# Shaping a nanobody against ribonuclease VapC

How does a binder hold on to a surface where oily side chains lie among negative charges? Covering the oily parts sheds water, which is favorable, but covering a carboxylate without offering it a partner is costly. That is the problem posed by this mostly helical site on the bacterial ribonuclease VapC.

Target sequence: MTRAFLDSNVVVYAFSDDPRNGVAEELLGRGCEISVQVLNEFAHVARRKLGLSWAEICDAVEAITTLSRTVHPLDLVTHQDAVRLAERHKFGFYDALIVASALRAGCTVLHSEDLQHGLVVEGQLRIENPFRAE

Starting nanobody: QVQLVESGGGSVQPGESLRLSCQASGRSFILPEMAWYRQAPGKQRELVARIDPAGDATYGDSAWGRFTISRDNTRNTVYLQMTSLNVEDTAVYYCNGTAIILSPGVSREDYWGRGTQVTVSS

In silico complex, binder last:
């Protein structure tokens, strides 16, 4: 039974006029899991790049949280895990936060465009790029 | 965009039961809240029941204790189980929901089904 976690840009594409929109919408609709950090990054990008009003962002976040199986909070343990992962794997820190959250959630797949497709983190979490052409 | 389609209406005798279904279809949407309304001849449309994504329900006065609303989020379907029907329940039953459309551009839009007739006659 696969429990999958979504990276921030997958969620952003679900609300974008972009060729990746269809795949992203399908993933968002599966009942995947996310971190609150994904919502933070979504709100920032939605405001600055998609031009959504705060009312529209509120509606979008409601849609995201309704579709998600679980929205995981950030806490100090997750932060500390992220620091270790960023050092070990040379992840950007916000990517490391999302990876740490996915690991703590017990997920086995993280859908990410930017992280290395096929990487297995801690023998548990496989990174999959859902937008690969093949 | 979004289409709501009711089914399960029909003619029954007093005291019998019916189960209504409403299936939502479309692209790039979600329905946080779904509801059943009804309109009897010569009367105003009235709320029967409302349900949120978590399954928490609110009932109108006419439905109290006799009707149960439920939903299946994986099928985008809402149900109304009606028991102990009486002649006063004769009405067209409408499915309703306010959708959040995900793209292009986020919007919140109200949708209604065409309705399904329920007739209770002795």
């Amino acid at each position: 039974m696969t429990r999958a976690f979504l990276d921030s840009n997958v969620v952003v594409y679900a609300f974008s006029d972009d060729p990746r929109n269809g795949v992203a919408e399908e993933l968002l609709g599966r009942g995947c899991e996310i971190s609150v950090q994904v919502l933070n990054e979504f709100a920032h990008v939605a405001r600055r790049k998609l031009g959504l009003s705060w009312a529209e962002i509120c509606d979008a976040v409601e849609a995201i949280t309704t579709l998600s199986r679980t929205v995981h909070p950030l806490d100090l343990v997750t932060h500390q895990d992220a620091v270790r992962l960023a050092e070990r794997h040379k992840f950007g820190f916000y990517d490391a936060l999302i990876v740490a959250s996915a690991l703590r959630a017990g997920c086995t797949v993280l859908h990410s465009e930017d992280l290395q497709h096929g990487l297995v983190v801690e023998g548990q979490l496989r990174i999959e790029n859902p937008f690969r052409a093949e | 965009q979004v289409q709501l389609v009711e089914s399960g209406g029909g003619s029954v005798q007093p005291g019998e039961s019916l189960r209504l279904s409403c299936q939502a279809s479309g692209r790039s949407f979600i329905l946080p809240e779904m509801a059943w309304y009804r309109q009897a001849p010569g009367k105003q449309r009235e709320l029967v029941a409302r349900i949120d994504p978590a399954g928490d329900a609110t009932y109108g006065d006419s439905a109290w204790g006799r009707f149960t609303i439920s939903r299946d989020n994986t099928r985008n379907t809402v149900y109304l189980q009606m028991t102990s029907l009486n002649v006063e329940d004769t009405a067209v039953y409408y499915c309703n929901g306010t959708a959040i459309i995900l793209s292009p551009g986020v919007s919140r839009e109200d949708y209604w089904g065409r309705g399904t007739q329920v007739t209770v006659s002795s």

Residues are numbered sequentially along each chain, not by an antibody scheme. Every structure and outcome here is a computer prediction, not a measurement. Each step is compared with the reference, the best design so far, beginning with the starting nanobody.

## Val106Ile

What does an extra carbon do at the binder's Val106, in CDR3? Predicted affinity is lower. Valine nestles against the target's Phe15, Leu52, Glu56, Asp59 and Ala60, whereas the isoleucine variant has no reliable placement. Space may be tight here.

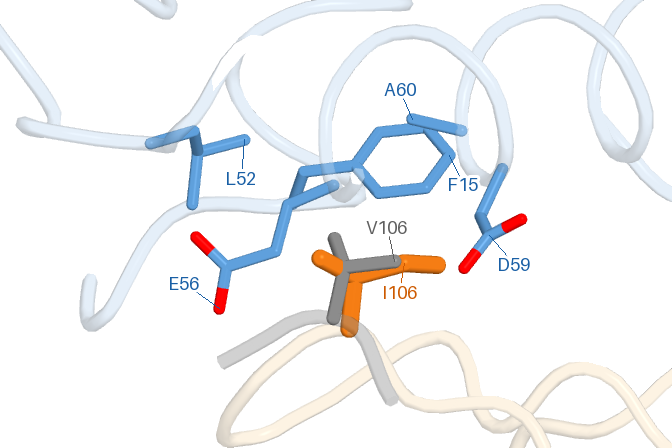
Val106Ile beside the target's Phe15, Leu52, Glu56, Asp59 and Ala60, with the old side chain gray, the new one orange and target residues blue. These views use one predicted model apiece and draw its polar contacts as dashes; the description keeps to bonds found in a majority of the models.

## Ser28Tyr

Can tyrosine stand in for Ser28 in CDR1? The swap is predicted to weaken binding. Serine hydrogen-bonds to the target's Glu25, and with tyrosine the binding mode becomes uncertain. Both carry a hydroxyl, but tyrosine probably holds it too far out.

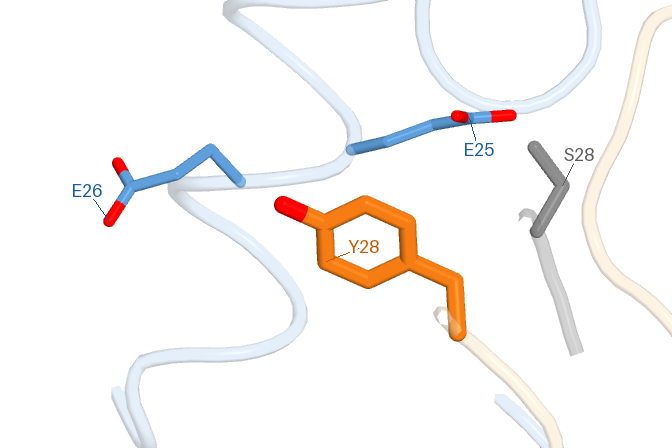
Ser28Tyr near the target's Glu25 and Glu26.

## Val106Tyr

How does an aromatic ring fare at binder position 106? It underperforms in silico. Valine's fit between the target's Phe15 and Leu52 and the neighboring helix gives way to an unresolved pose. As with isoleucine, crowding is a plausible cause.

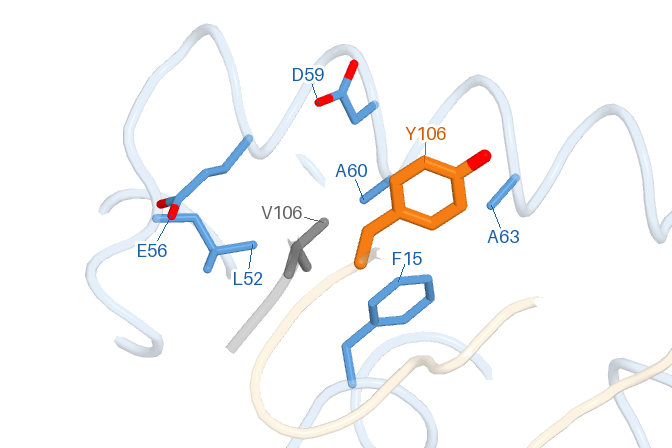
Val106Tyr among the target's Phe15, Leu52, Glu56, Asp59, Ala60 and Ala63.

## Pro32Leu

What if Pro32 in CDR1 becomes leucine? This variant is expected to be a weaker binder. Proline only grazes the target's Glu62, yet without it no dependable pose emerges. So faint a contact explains little; the ring may help shape the loop.

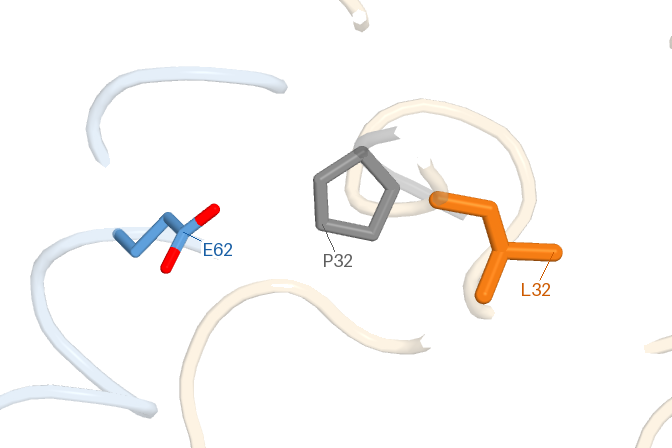
Pro32Leu, overlaid on the reference pose, near the target's Glu62.

## Ile30Val

What comes of trimming a carbon from Ile30 in CDR1? Predicted affinity is much higher, and this design becomes the reference. Valine rests on the target's Ala63, Thr66 and Leu67, just as isoleucine does, so the contacts do not explain the gain. The shorter side chain may sit more comfortably against the helix.

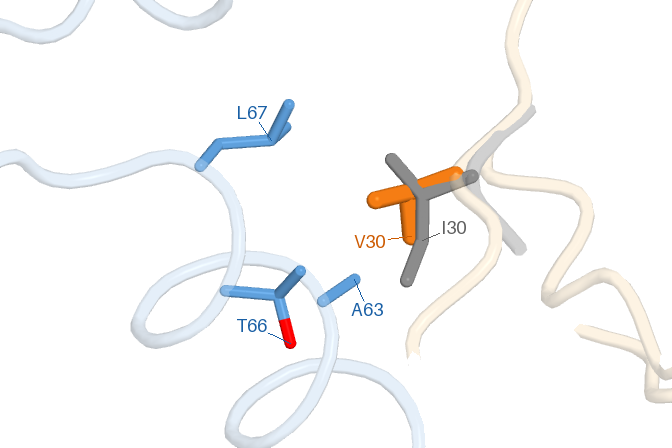
Ile30Val against the target's Ala63, Thr66 and Leu67.

## Arg108Glu

What happens when the charge of Arg108 in CDR3 is reversed? The swap is predicted to be strongly deleterious. Arginine forms salt bridges with the target's Asp59 and Glu62, while the glutamate variant cannot be placed with confidence. Attraction has presumably turned into repulsion.

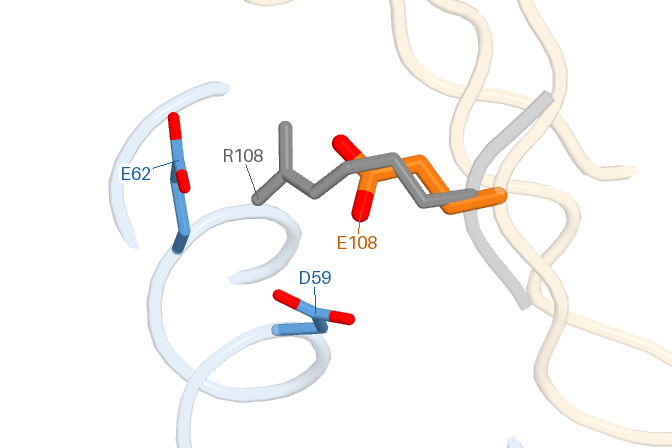
Arg108Glu, overlaid on the reference pose, facing the target's Asp59 and Glu62.

## Arg108Leu

Would an uncharged leucine serve at the same position? It underperforms badly in silico. Arginine's pairing with the target's Asp59 and Glu62 is gone, and no clear pose replaces it. Merely avoiding repulsion seems insufficient.

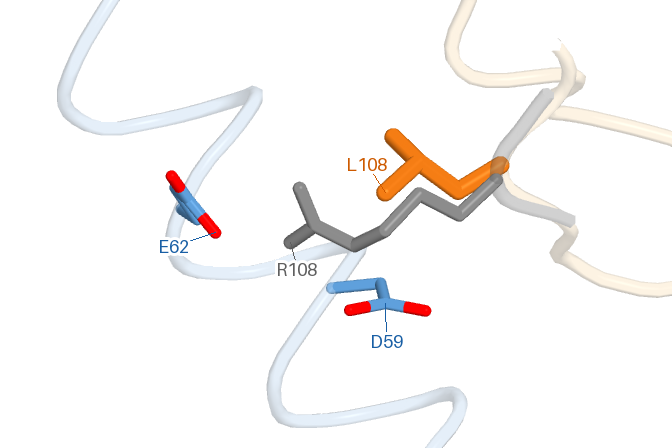
Arg108Leu beside the target's Asp59 and Glu62.

## Arg108Val

And what about the more compact valine? A much weaker binder is expected. Valine touches the target's Asp59 but cannot form salt bridges. Elsewhere, the binder's Ser103 loses its hydrogen bond to the target's Glu25, and the binder's Val106 loses touch with Asp59, suggesting that arginine helps seat the whole loop.

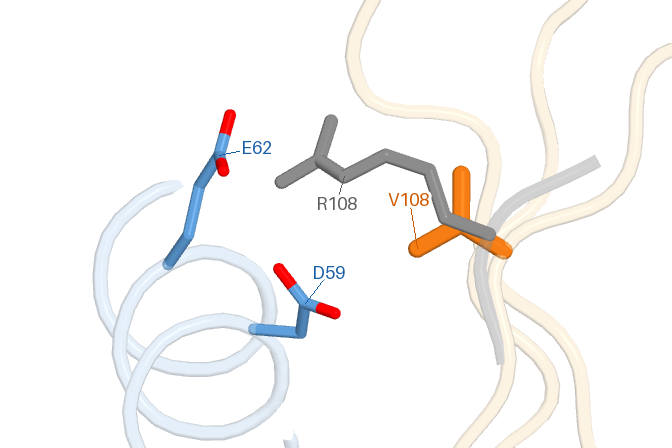
Arg108Val next to the target's Asp59 and Glu62.

## Ser103Arg

How does a long, positive side chain do in place of Ser103 in CDR3? It is predicted to strengthen binding, and it joins Val30 in the reference.

Serine offers a hydrogen bond to the target's Glu25. Arginine makes that a salt bridge, hydrogen-bonds to the backbone of Ala14 and lies along Phe15, Ser16 and Asn21. The binder's Ser28 also gains a backbone hydrogen bond to Glu25. Arginine probably suits this spot because its stem can cover surface while its tip satisfies oxygen atoms.

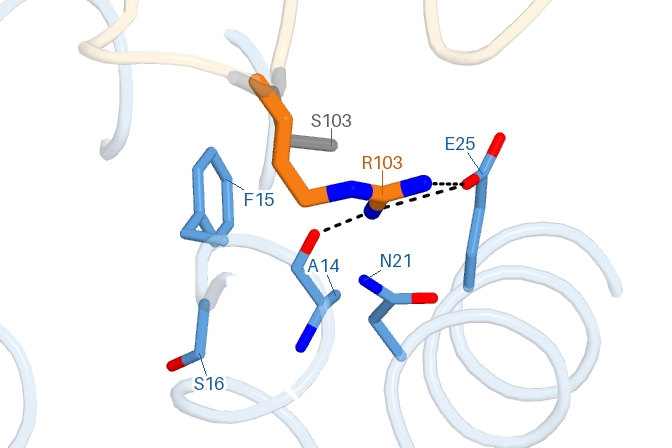
Ser103Arg with the target's Ala14, Phe15, Ser16, Asn21 and Glu25.

## Pro53Tyr + Val106Pro

What follows when CDR2 trades a proline for tyrosine and CDR3 trades a valine for proline? The pair outperforms the reference in silico, and both swaps are carried forward.

The binder's Pro53 touches the target's Thr66, and tyrosine extends that contact to Leu67. The binder's Pro106 keeps valine's contacts with the target's Phe15, Leu52, Glu56 and Ala60, though not Asp59. Wider coverage or a stiffer loop could be responsible, but neither swap can be credited alone.

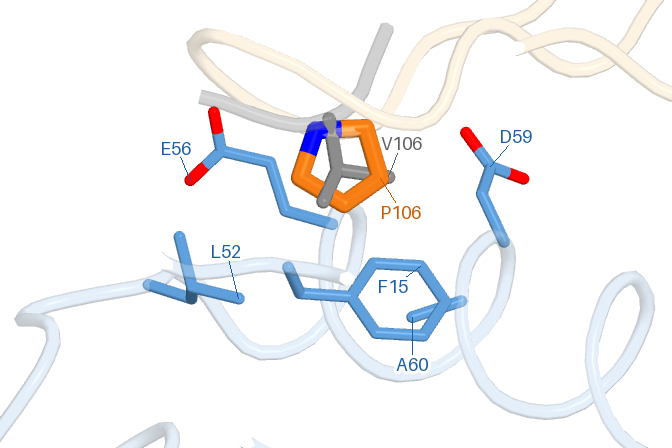
Val106Pro, one of the paired swaps, with the target's Phe15, Leu52, Glu56, Asp59 and Ala60.

## Ile100Thr

Ile100 in CDR3 lies among acidic target residues, so how does polar threonine compare? Predicted affinity is far lower. Isoleucine spans the target's Asp59, Glu62 and Ala63, while threonine no longer reaches Glu62 and adds no hydrogen bond to the target. Acidic side chains have nonpolar stems too, and covering them appears to matter here.

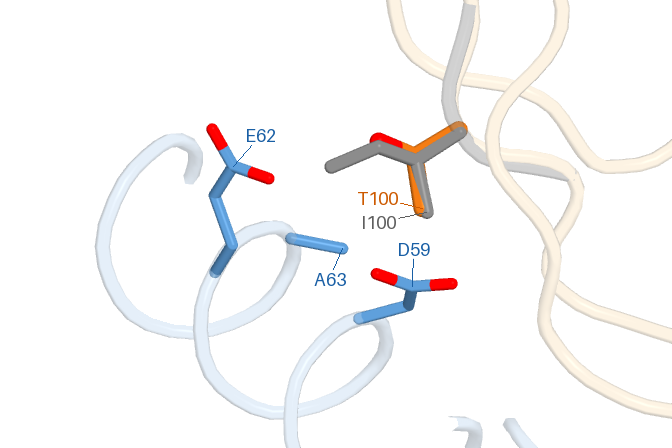
Ile100Thr over the target's Asp59, Glu62 and Ala63.

## Arg103Ile

Can a purely hydrophobic side chain do the work of the binder's Arg103? The swap is predicted to be deleterious. Isoleucine retains contact with the target's Phe15, but gives up the Glu25 salt bridge, the Ala14 backbone hydrogen bond and the contact with Asn21. Arginine's reach and charged tip both seem to contribute.

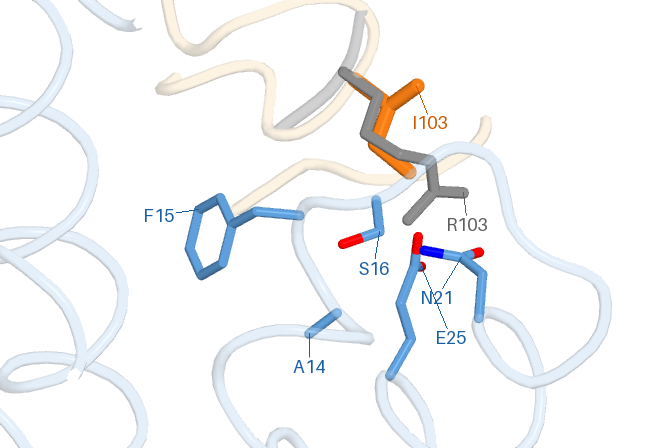
Arg103Ile alongside the target's Ala14, Phe15, Ser16, Asn21 and Glu25.

## Pro104Gly

What does glycine do in place of Pro104 in CDR3? It is predicted to weaken binding. Proline just brushes the target's Phe15, and glycine makes no lasting contact. Next door, the binder's Arg103 loses its hydrogen bond to the target's Ala14 backbone, so proline's rigidity may help aim its neighbor.

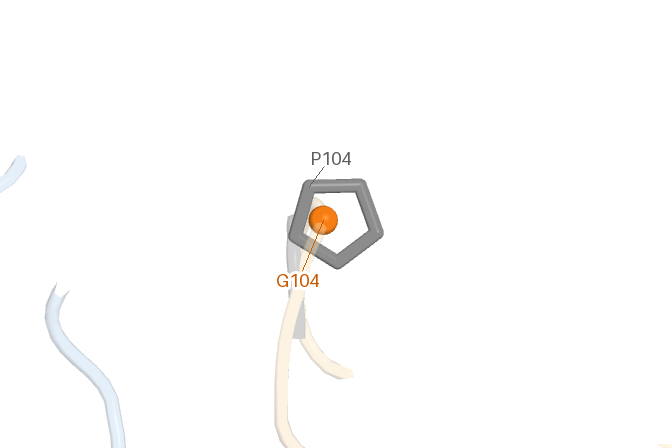
Pro104Gly, with no target residue close enough to be drawn.

## Tyr53Gln

How does glutamine compare with the binder's Tyr53? Predicted affinity is lower. Tyrosine covers the target's Thr66 and Leu67, whereas glutamine meets only Thr66. A broad ring likely suits this largely nonpolar patch better than a flexible amide, although this does not show which of the earlier paired swaps mattered more.

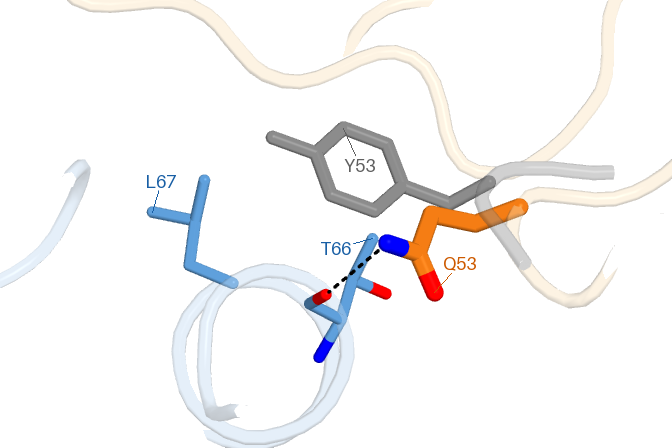
Tyr53Gln at the target's Thr66 and Leu67.

## Arg108Tyr

Can a neutral hydrogen-bond donor replace the binder's Arg108? The variant underperforms in silico. Tyrosine still leans on the target's Asp59 and hydrogen-bonds to Glu62, but the salt bridges disappear. The penalty is milder than with glutamate, leucine or valine, perhaps thanks to that hydrogen bond, though the reference has also changed since those steps.

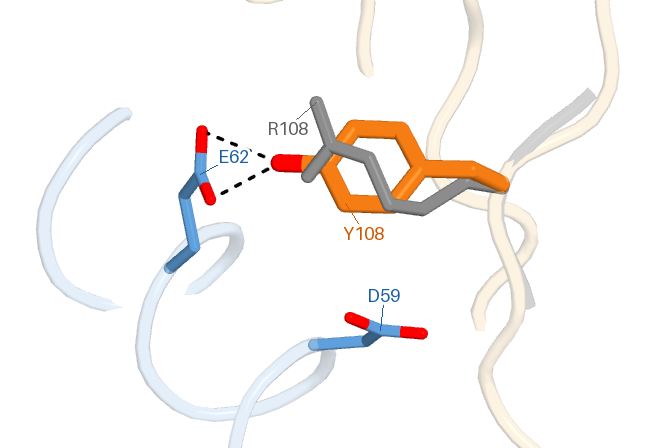
Arg108Tyr with the target's Asp59 and Glu62.

## Pro32Thr + Leu102His

What happens when Pro32 in CDR1 and Leu102 in CDR3 both turn polar? Together they are predicted to weaken binding greatly, so the reference stands.

In the reference, the binder's Pro32 rests on the target's Thr66, and its Leu102 on Phe15 and Glu25. The variant adopts a different pose, in which threonine has no persistent contact and histidine merely skims the target's Leu52 and Glu56. Lost nonpolar packing or altered loop shape may be the cause, and the effects of the two swaps cannot be separated.

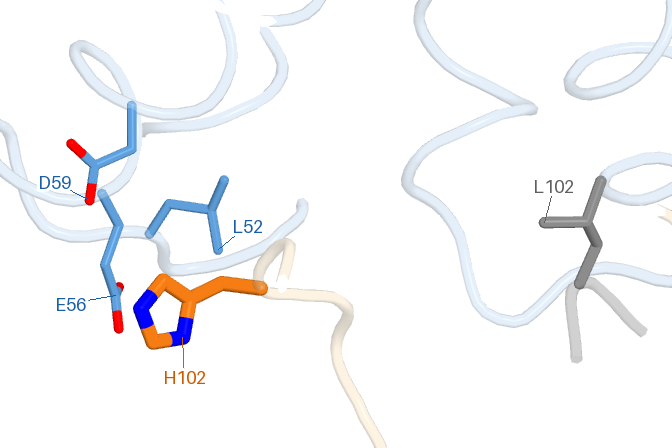
Leu102His, with the reference binder overlaid on the variant's pose, near the target's Leu52, Glu56 and Asp59.

## What this target wants from a binder

The best design overall carries Ile30Val + Pro53Tyr + Ser103Arg + Val106Pro. Its interface is modelled with confidence, and its predicted affinity is far higher than that of the starting nanobody.

Final nanobody: QVQLVESGGGSVQPGESLRLSCQASGRSFVLPEMAWYRQAPGKQRELVARIDYAGDATYGDSAWGRFTISRDNTRNTVYLQMTSLNVEDTAVYYCNGTAIILRPGPSREDYWGRGTQVTVSS

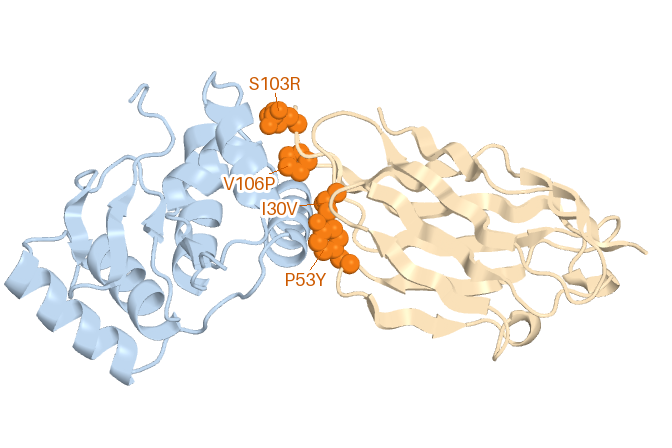
The final complex, with the target pale blue, the binder pale orange and the side chains that differ from the start as orange spheres.

The predictions favor positive charge facing the target's acids: the binder's Arg108 at Asp59 and Glu62, and its Arg103 at Glu25. The small Ser28 also serves as a hydrogen-bond partner for Glu25.

Around these, they favor nonpolar surfaces of carefully matched size. The binder's Val30 and Tyr53 cover the target's Thr66 and Leu67, its Ile100 spans Asp59 to Ala63, and its Leu102 and compact Pro106 meet Phe15. The binder's Pro32 and Pro104 appear worth keeping, possibly for loop shape.

They disfavor extra bulk at binder positions 28, 30 and 106, smaller polar replacements for Tyr53 or Ile100, and giving up the arginine at 103 or 108.